Biochemist: The target is D-alanine--poly(phosphoribitol) ligase subunit 2 from Fournierella: MNEAQFEQKVRCLLAEACGSSAALNEGADLLETGLLDSLALITLLAGLEDMGVEIQPTQVERDAFRTADSIAELCKTFARQAGVVV

The starting antibody Fv, numbered sequentially along each chain, is: VH: QVQLQESGPGLVKPSETLSLTCTVSGGSITHFRYIYGWIRQPPGKGLEWIGSILLMWDPEYNPSLKSRVTISVDTSKNQFSLKMNSMTAADTAVYYCARQLFYRNKGSPPGASLYIDYWGQGTLVTVSS VL: QSALTQPPSVSGAPGQRVAISCTGSSANSGAGYLVHWYQQLPRTAPKLLIYGNSNRPSGVPDRFSGSQSGTSASLVITGLQPEDEADYFCQSSEGGSADLVFGTGTKVTVL

Predicted complex (target, then binder):
Amino acid sequence: MNEAQFEQKVRCLLAEACGSSAALNEGADLLETGLLDSLALITLLAGLEDMGVEIQPTQVERDAFRTADSIAELCKTFARQAGVVV
Amino acid sequence: QVQLQESGPGLVKPSETLSLTCTVSGGSITHFRYIYGWIRQPPGKGLEWIGSILLMWDPEYNPSLKSRVTISVDTSKNQFSLKMNSMTAADTAVYYCARQLFYRNKGSPPGASLYIDYWGQGTLVTVSS
Amino acid sequence: QSALTQPPSVSGAPGQRVAISCTGSSANSGAGYLVHWYQQLPRTAPKLLIYGNSNRPSGVPDRFSGSQSGTSASLVITGLQPEDEADYFCQSSEGGSADLVFGTGTKVTVL
């Protein structure tokens, strides 16, 4: 799939994992607000594995999960490495 | 098979701090799909979630206990720990460590939830002078 | 934390059917409400019985079944056996959080 299609799937998955579309608001801090808690994080990571993208949270700086934009960039980086996107 | 074993003192004086450790055997605590936590049960009463931690992320705590609870992980020993300050007689309970796993409903609407797939055997902690 | 509501006790004769309800609050209702069940035999730790409303782990007899509708979940035991005498707890997670919420517990008595 192309990067735009992949990013859209990631953003949908993130909103589902956090239980709120507020997770997609520009500049929303998912860590300070608590929208990305342990359950949300596991849900996000499991959904990425379903798409062929594996991210171990110990391999990445915690701040990469702070916003929807930083998460989208992180996921695209791993997707390119995994050959999931062209 | 994964096993969880609680260790720590069975008797704590009022106002002092409880410290418990859970040792995980038969599997590593570092995999992201597992959350580790503490549950307690006062004698003859129900189950109360104390808190949980995922692989060095911020712990999550029961709001009613949050001010006096700390959960930590020692990956080198394959252990996680509970510290609870300002103990009172109301804190007398069996304390269980637990491994949590997520369940994802892929239907419509989708949902996710945590459940406990392995419990420790429990350790009684009595708060008495 | 609000608890899930369960009847304090239910009873049945060997071979009969008993059902245990687990009712959530408004925060634990509707779409995405997932309930798990634990059996606690006397003087033992709880053990997972049902997860994700209706799934049985390996080793749990098929006389145990679970379901969910609306704000309520149900555990059903058919063919009640003397060894089923135990406490049963339901549990869910609050939506969008890792907080575990347990039911008030139900004592099953086999007559």

Structural biologist: All structures and outcomes here come from comparing computed models, not from measurements.

Biochemist: Would light-chain Ser93Arg hurt the antibody's grip?

Structural biologist: No, it should improve it, and this variant becomes the parent. Serine in CDR-L3 has no stable target contact, whereas arginine reaches target Leu39. The gain probably comes from its long aliphatic stem, since no salt bridge appears.

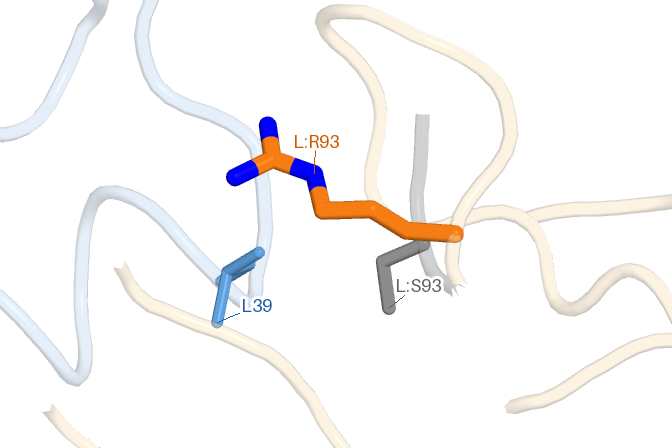
Light-chain Ser93Arg beside target Leu39, with the old side chain gray, the new one orange and target residues blue. The close-ups each come from a single predicted structure, whose polar contacts are dashed; the text counts only contacts that most of the models share.

Biochemist: Does heavy-chain Arg33His impair binding?

Structural biologist: No, predicted binding improves, so we keep it. This CDR-H1 position gives up a salt bridge to target Glu49 for a glancing contact, while heavy-chain Arg104 settles against target Ala46. That trade doesn't readily explain the gain.

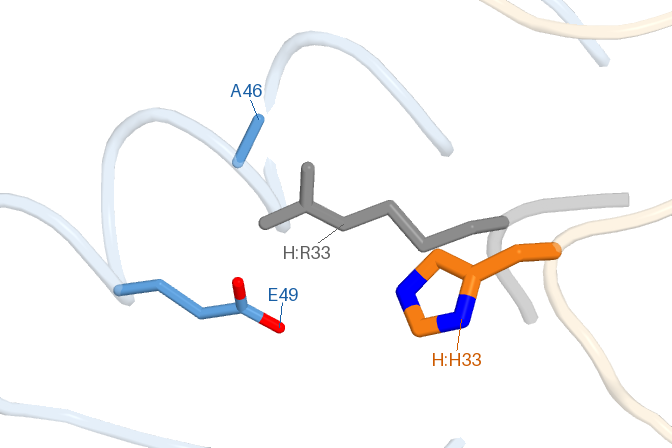
Heavy-chain Arg33His with target Ala46 and Glu49.

Biochemist: What do heavy-chain Met56Gly, Phe102Leu and Ala112Met together do to engagement?

Structural biologist: Probably strengthen it, and all three carry forward. In CDR-H3, Leu102 keeps target Ile42 and Thr43 but releases Leu39 and Ala46, while Met112 reaches target Glu16, Leu39 and Thr43. In CDR-H2, Gly56 largely yields target Thr58 to heavy-chain Leu55. Heavy-chain His33 also gains a hydrogen bond to target Glu49. The credit can't be divided.

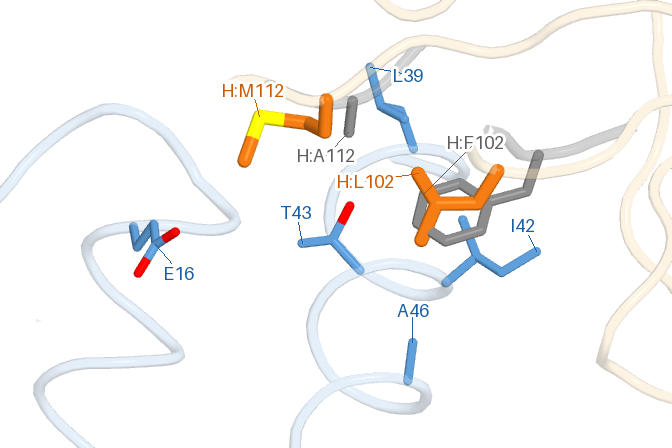
Heavy-chain Phe102Leu and Ala112Met with target Glu16, Leu39, Ile42, Thr43 and Ala46.

Biochemist: How should heavy-chain Pro110Tyr rank against the parent?

Structural biologist: Level in the predictions, so the parent stays. The CDR-H3 proline rests against target Glu16 and tyrosine only grazes it, suggesting that contact matters little.

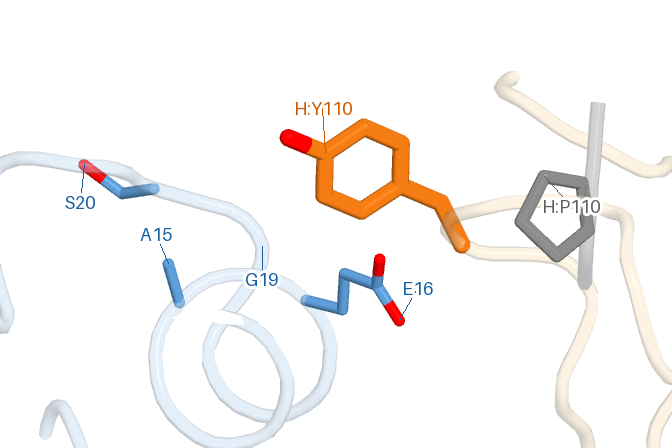
Heavy-chain Pro110Tyr near target Glu16, with the old binder laid onto the new pose.

Biochemist: Would heavy-chain Phe32Tyr, Tyr34Gln and Met112Phe loosen the grip?

Structural biologist: No, it should hold steady, and the parent stands. In CDR-H1, Tyr32 adds hydrogen bonds to target Glu49 and Glu54, while Gln34 loses a faint contact with target Ile42. Phe112 lets go of target Leu39. Gains and losses may cancel.

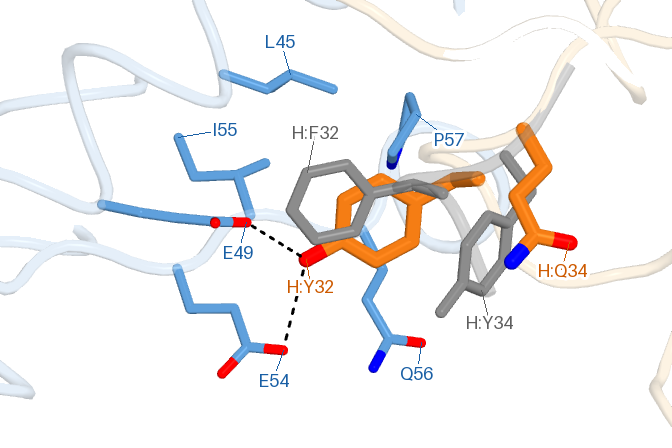
Heavy-chain Phe32Tyr and Tyr34Gln with target Leu45, Glu49, Glu54 and Gln56.

Biochemist: Do heavy-chain Trp57Phe, Leu102Gln and Ser113Ala impair binding?

Structural biologist: Yes, severely in the model, so they're dropped. The CDR-H2 tryptophan lies against target Leu31, Leu36, Ser38, Leu41 and Phe65, and hydrogen-bonds to the Leu36 backbone. Phenylalanine, smaller and without the ring NH, retains only Leu41 and Phe65 of those, adding Pro57. Gln102 hydrogen-bonds to target Thr43 but puts a polar group beside Ile42, while position 113 still just brushes target Leu39. Either of the first two mutations could be responsible.

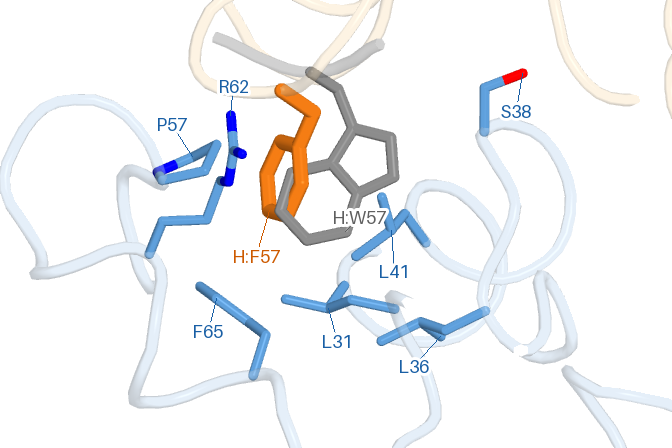
Heavy-chain Trp57Phe with target Leu31, Leu36, Leu41, Pro57 and Phe65.

Biochemist: What would heavy-chain Tyr34Ile, Ile35Asp and Gly56Leu mean for engagement?

Structural biologist: Probably much weaker engagement, so we keep the parent. Ile35 in CDR-H1 covers target Ser38 and Ile42, whereas aspartate keeps only Ile42, placing charge against a hydrophobic side chain. That's my suspect, but Ile34 also loses touch with the target, and Leu56 meets target Pro57 as heavy-chain Leu55 leaves target Thr58.

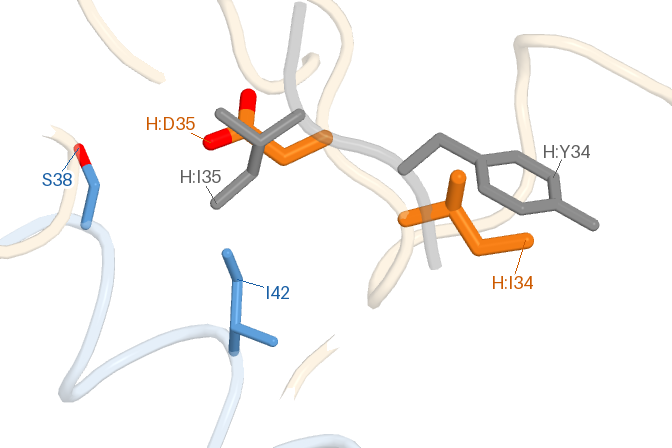
Heavy-chain Ile35Asp and Tyr34Ile with target Ser38 and Ile42.

Biochemist: Where does heavy-chain Leu54Tyr rank?

Structural biologist: Above the parent in predicted binding, so it takes over. Leucine in CDR-H2 contacts only target Leu41, while tyrosine spans Ser38, Leu41, Ile42, Leu45 and Pro57. The broad ring seems to fill this mostly hydrophobic surface better.

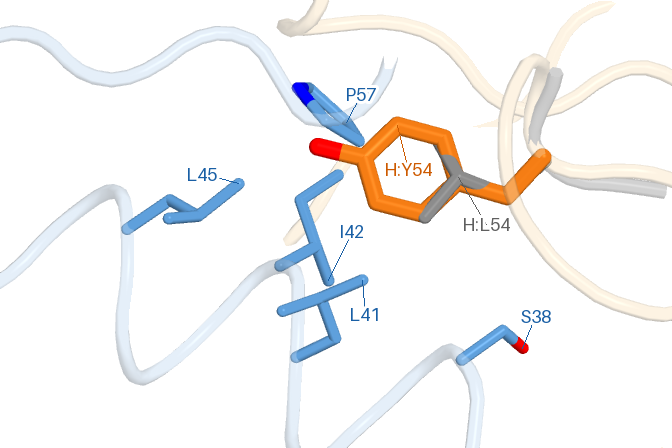
Heavy-chain Leu54Tyr with target Ser38, Leu41, Ile42, Leu45 and Pro57.

Biochemist: Would light-chain Ala98Leu hurt the grip?

Structural biologist: Yes, it should weaken it, and alanine stays. This CDR-L3 residue touches target Leu39, and its backbone hydrogen-bonds to target Asp37. Leucine loses both and lies against Ser38 instead, perhaps because it is too bulky to sit as close.

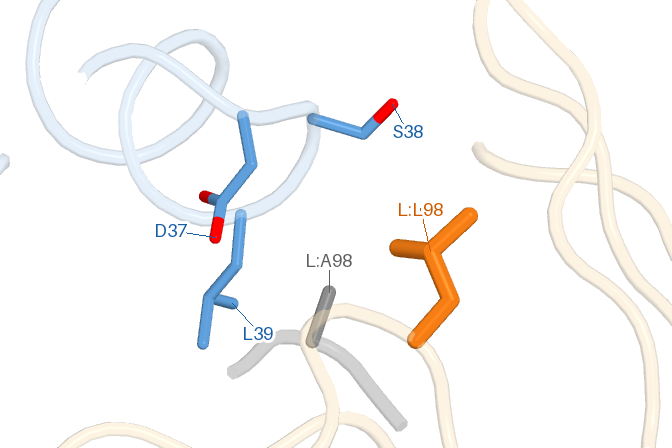
Light-chain Ala98Leu with target Asp37, Ser38 and Leu39.

Biochemist: Does heavy-chain Leu102Tyr impair binding?

Structural biologist: Yes, predicted binding falls sharply, so leucine remains. Tyrosine keeps target Ile42 but trades Thr43 for Ala46, and heavy-chain Trp57 loses its hydrogen bond to target Leu36. Phenylalanine occupied this spot in earlier parents, so the trouble may be the hydroxyl, or fitting a ring among the changed neighbours.

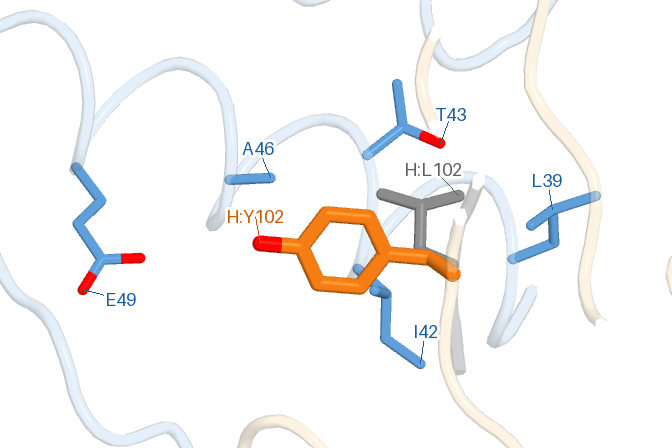
Heavy-chain Leu102Tyr with target Ile42, Thr43 and Ala46.

Biochemist: What do you expect from heavy-chain Tyr54Glu, Leu102Glu and Leu114Ile?

Structural biologist: Probably far weaker engagement, and none is kept. The model can't place this antibody reliably, so new contacts are unknown. In the parent, Tyr54 and Leu102 flank target Ile42, and Leu114 in CDR-H3 covers target Leu39. Carboxylates would plausibly suit that greasy patch on an acidic protein poorly.

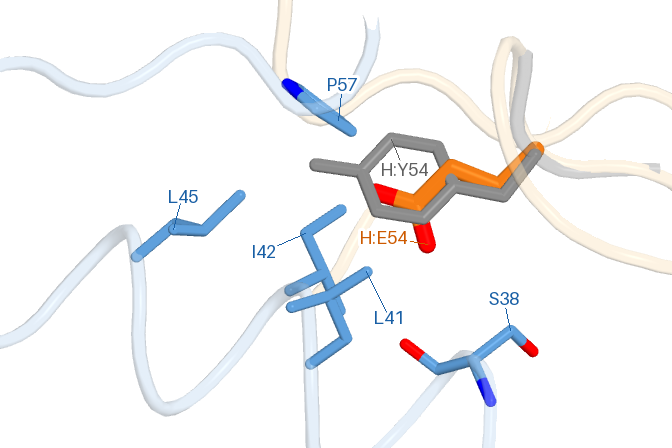
Heavy-chain Tyr54Glu laid onto the parent's pose, with target Leu41, Ile42 and Leu45.

Biochemist: How should heavy-chain Glu60Trp rank?

Structural biologist: Far below the parent by prediction, so it's discarded. This CDR-H2 glutamate sits near target Asp37, a like charge, but hydrogen-bonds to the backbone and side chain of Ser38. Tryptophan touches Ser38 without those bonds, which apparently matter more than relieving the repulsion.

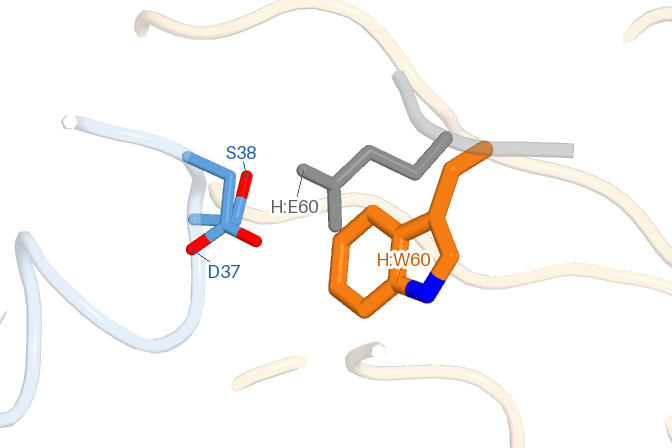
Heavy-chain Glu60Trp with target Asp37 and Ser38.

Biochemist: Would heavy-chain Phe32Arg with light-chain Gly96Asn hurt the grip?

Structural biologist: No, it should tighten, and this becomes the parent. Phe32 lies against target Leu45, Glu54 and Gln56. Arginine leaves Leu45 but forms salt bridges with Glu49 and Glu54, and its backbone hydrogen-bonds to Gln56, as does that of heavy-chain Thr30. Asn96 in CDR-L3 merely skims target Cys18, Gly19 and Asp37. Charge pairing is the likelier cause, though it isn't isolated.

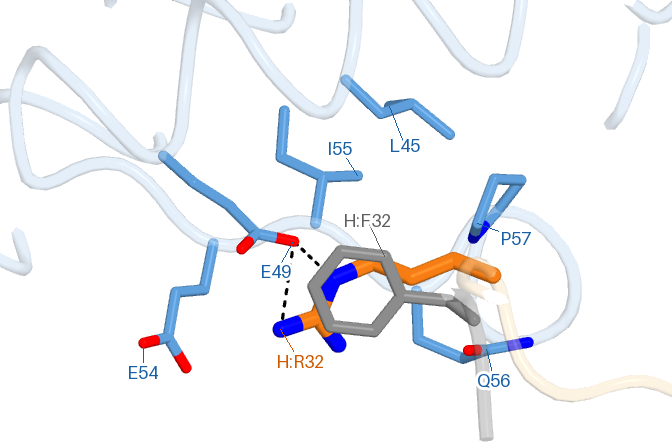
Heavy-chain Phe32Arg with target Leu45, Glu49, Glu54 and Gln56.

Biochemist: Does heavy-chain Pro110Ala impair binding?

Structural biologist: No, predicted binding is left intact, and the parent is unchanged. Proline now only grazes target Glu16, and alanine makes no lasting contact. With tyrosine also tolerated, this position looks peripheral.

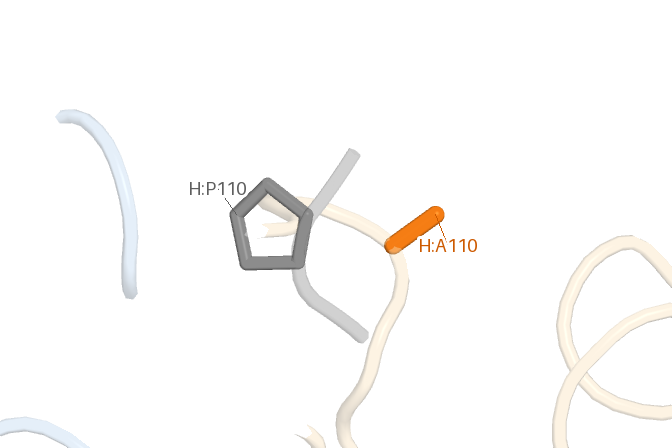
Heavy-chain Pro110Ala, with the old binder laid onto the new pose and no target residue close enough to draw.

Biochemist: What happens to engagement with heavy-chain Leu55Gln and Leu114Arg?

Structural biologist: It probably weakens greatly, so both leucines stay. Gln55 still meets target Pro57 and Thr58, and Arg114 still meets target Leu39, but polar groups now occupy apolar contacts, which may be costly. The CDR-H1 backbone bonds to target Gln56 also disappear.

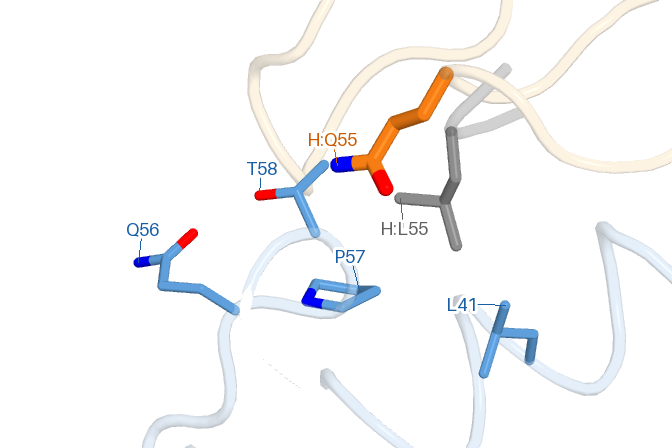
Heavy-chain Leu55Gln with target Pro57 and Thr58.

Biochemist: Where would heavy-chain Tyr54Phe rank?

Structural biologist: Below the parent in the model, so tyrosine stays. Phenylalanine keeps target Leu41 and Ile42 but exchanges Ser38 for Leu45, and CDR-H1 loses its backbone bonds to target Gln56. The hydroxyl may help position the ring, although it shows no hydrogen bond of its own.

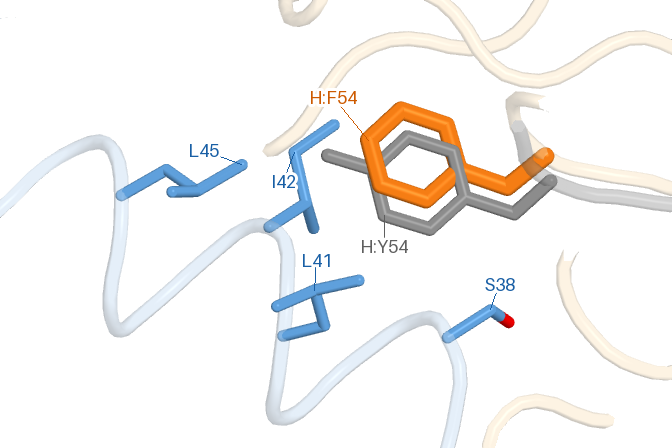
Heavy-chain Tyr54Phe with target Ser38, Leu41, Ile42 and Leu45.

Biochemist: Would heavy-chain His33Arg and Trp57Asp loosen the grip?

Structural biologist: Yes, they should weaken it, and neither is adopted. Arg33 turns the hydrogen bond with target Glu49 into a salt bridge, but Asp57 abandons target Leu41, Pro57 and Phe65 and scarcely reaches Arg62. Losing the ring probably hurts, though arginine already ranked below histidine at 33.

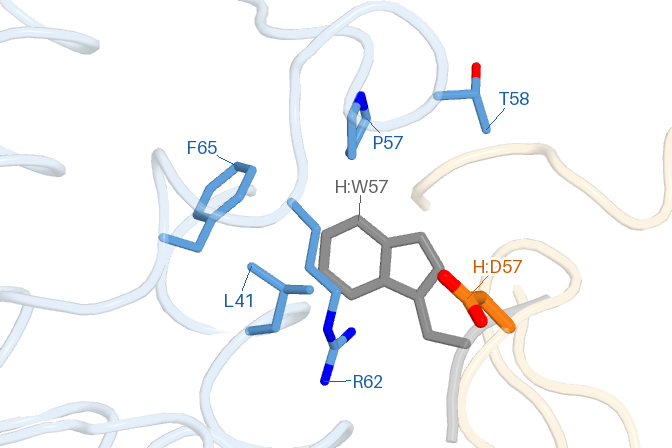
Heavy-chain Trp57Asp with target Leu41, Pro57, Arg62 and Phe65.

Biochemist: Do heavy-chain Leu55Pro, Asp58His and Ser113Ile impair binding?

Structural biologist: Yes, the predicted loss is large, and the parent stands. Pro55 loses target Pro57 and Thr58. His58 swaps the salt bridge to target Arg62 for backbone hydrogen bonds with Ser38, and Ile113 drifts from target Leu39. CDR-H2 appears to sit differently, but no single mutation can be blamed.

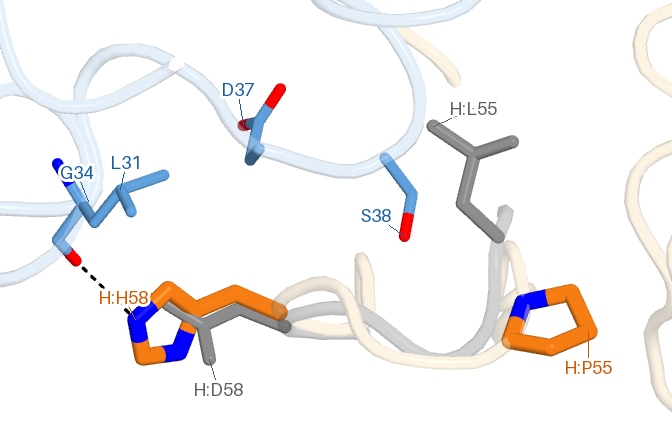
Heavy-chain Asp58His and Leu55Pro near target Asp37 and Ser38, with the old binder laid onto the new pose.

Biochemist: Which design is best overall?

Structural biologist: The current parent, with heavy-chain Phe32Arg, Arg33His, Leu54Tyr, Met56Gly, Phe102Leu and Ala112Met, and light-chain Ser93Arg and Gly96Asn. It is predicted to bind far better than the start, with a confidently modelled interface: VH: QVQLQESGPGLVKPSETLSLTCTVSGGSITHRHYIYGWIRQPPGKGLEWIGSIYLGWDPEYNPSLKSRVTISVDTSKNQFSLKMNSMTAADTAVYYCARQLLYRNKGSPPGMSLYIDYWGQGTLVTVSS VL: QSALTQPPSVSGAPGQRVAISCTGSSANSGAGYLVHWYQQLPRTAPKLLIYGNSNRPSGVPDRFSGSQSGTSASLVITGLQPEDEADYFCQSREGNSADLVFGTGTKVTVL

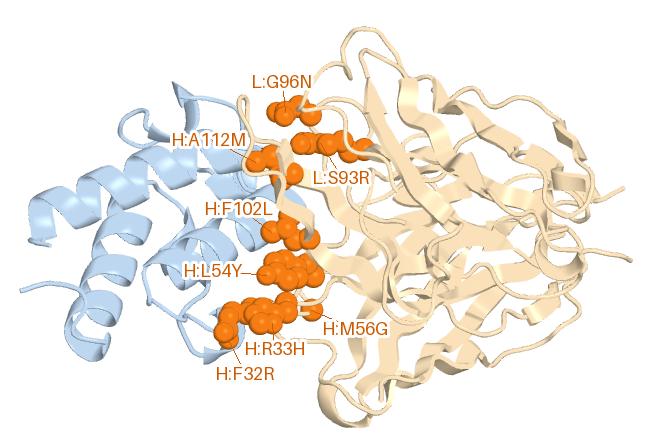
The whole final complex, with the target pale blue, the binder pale orange and side chains that differ from the start as orange spheres.

Biochemist: So what does this target want from a binder?

Structural biologist: The predictions favor hydrophobic cover over target Leu39, Leu41, Ile42, Pro57 and Phe65. On the heavy chain that means tyrosine at 54, tryptophan at 57, and aliphatic side chains at 35, 55, 102, 112 and 114, though several were only changed in combination. On the light chain, target Leu39 suits a long arginine at 93 and a small alanine at 98.

Around that core they favor matched polar groups: heavy-chain Arg32 and His33 at the target's Glu49 and Glu54 patch, heavy-chain Arg104 at target Asp50, heavy-chain Asp58 at target Arg62, and heavy-chain Glu60 at target Ser38. Heavy-chain 110 seems permissive. They disfavor polar or charged replacements in the core, tyrosine at heavy-chain 102, leucine at light-chain 98, and giving up the Ser38 hydrogen bonds to remove a like charge.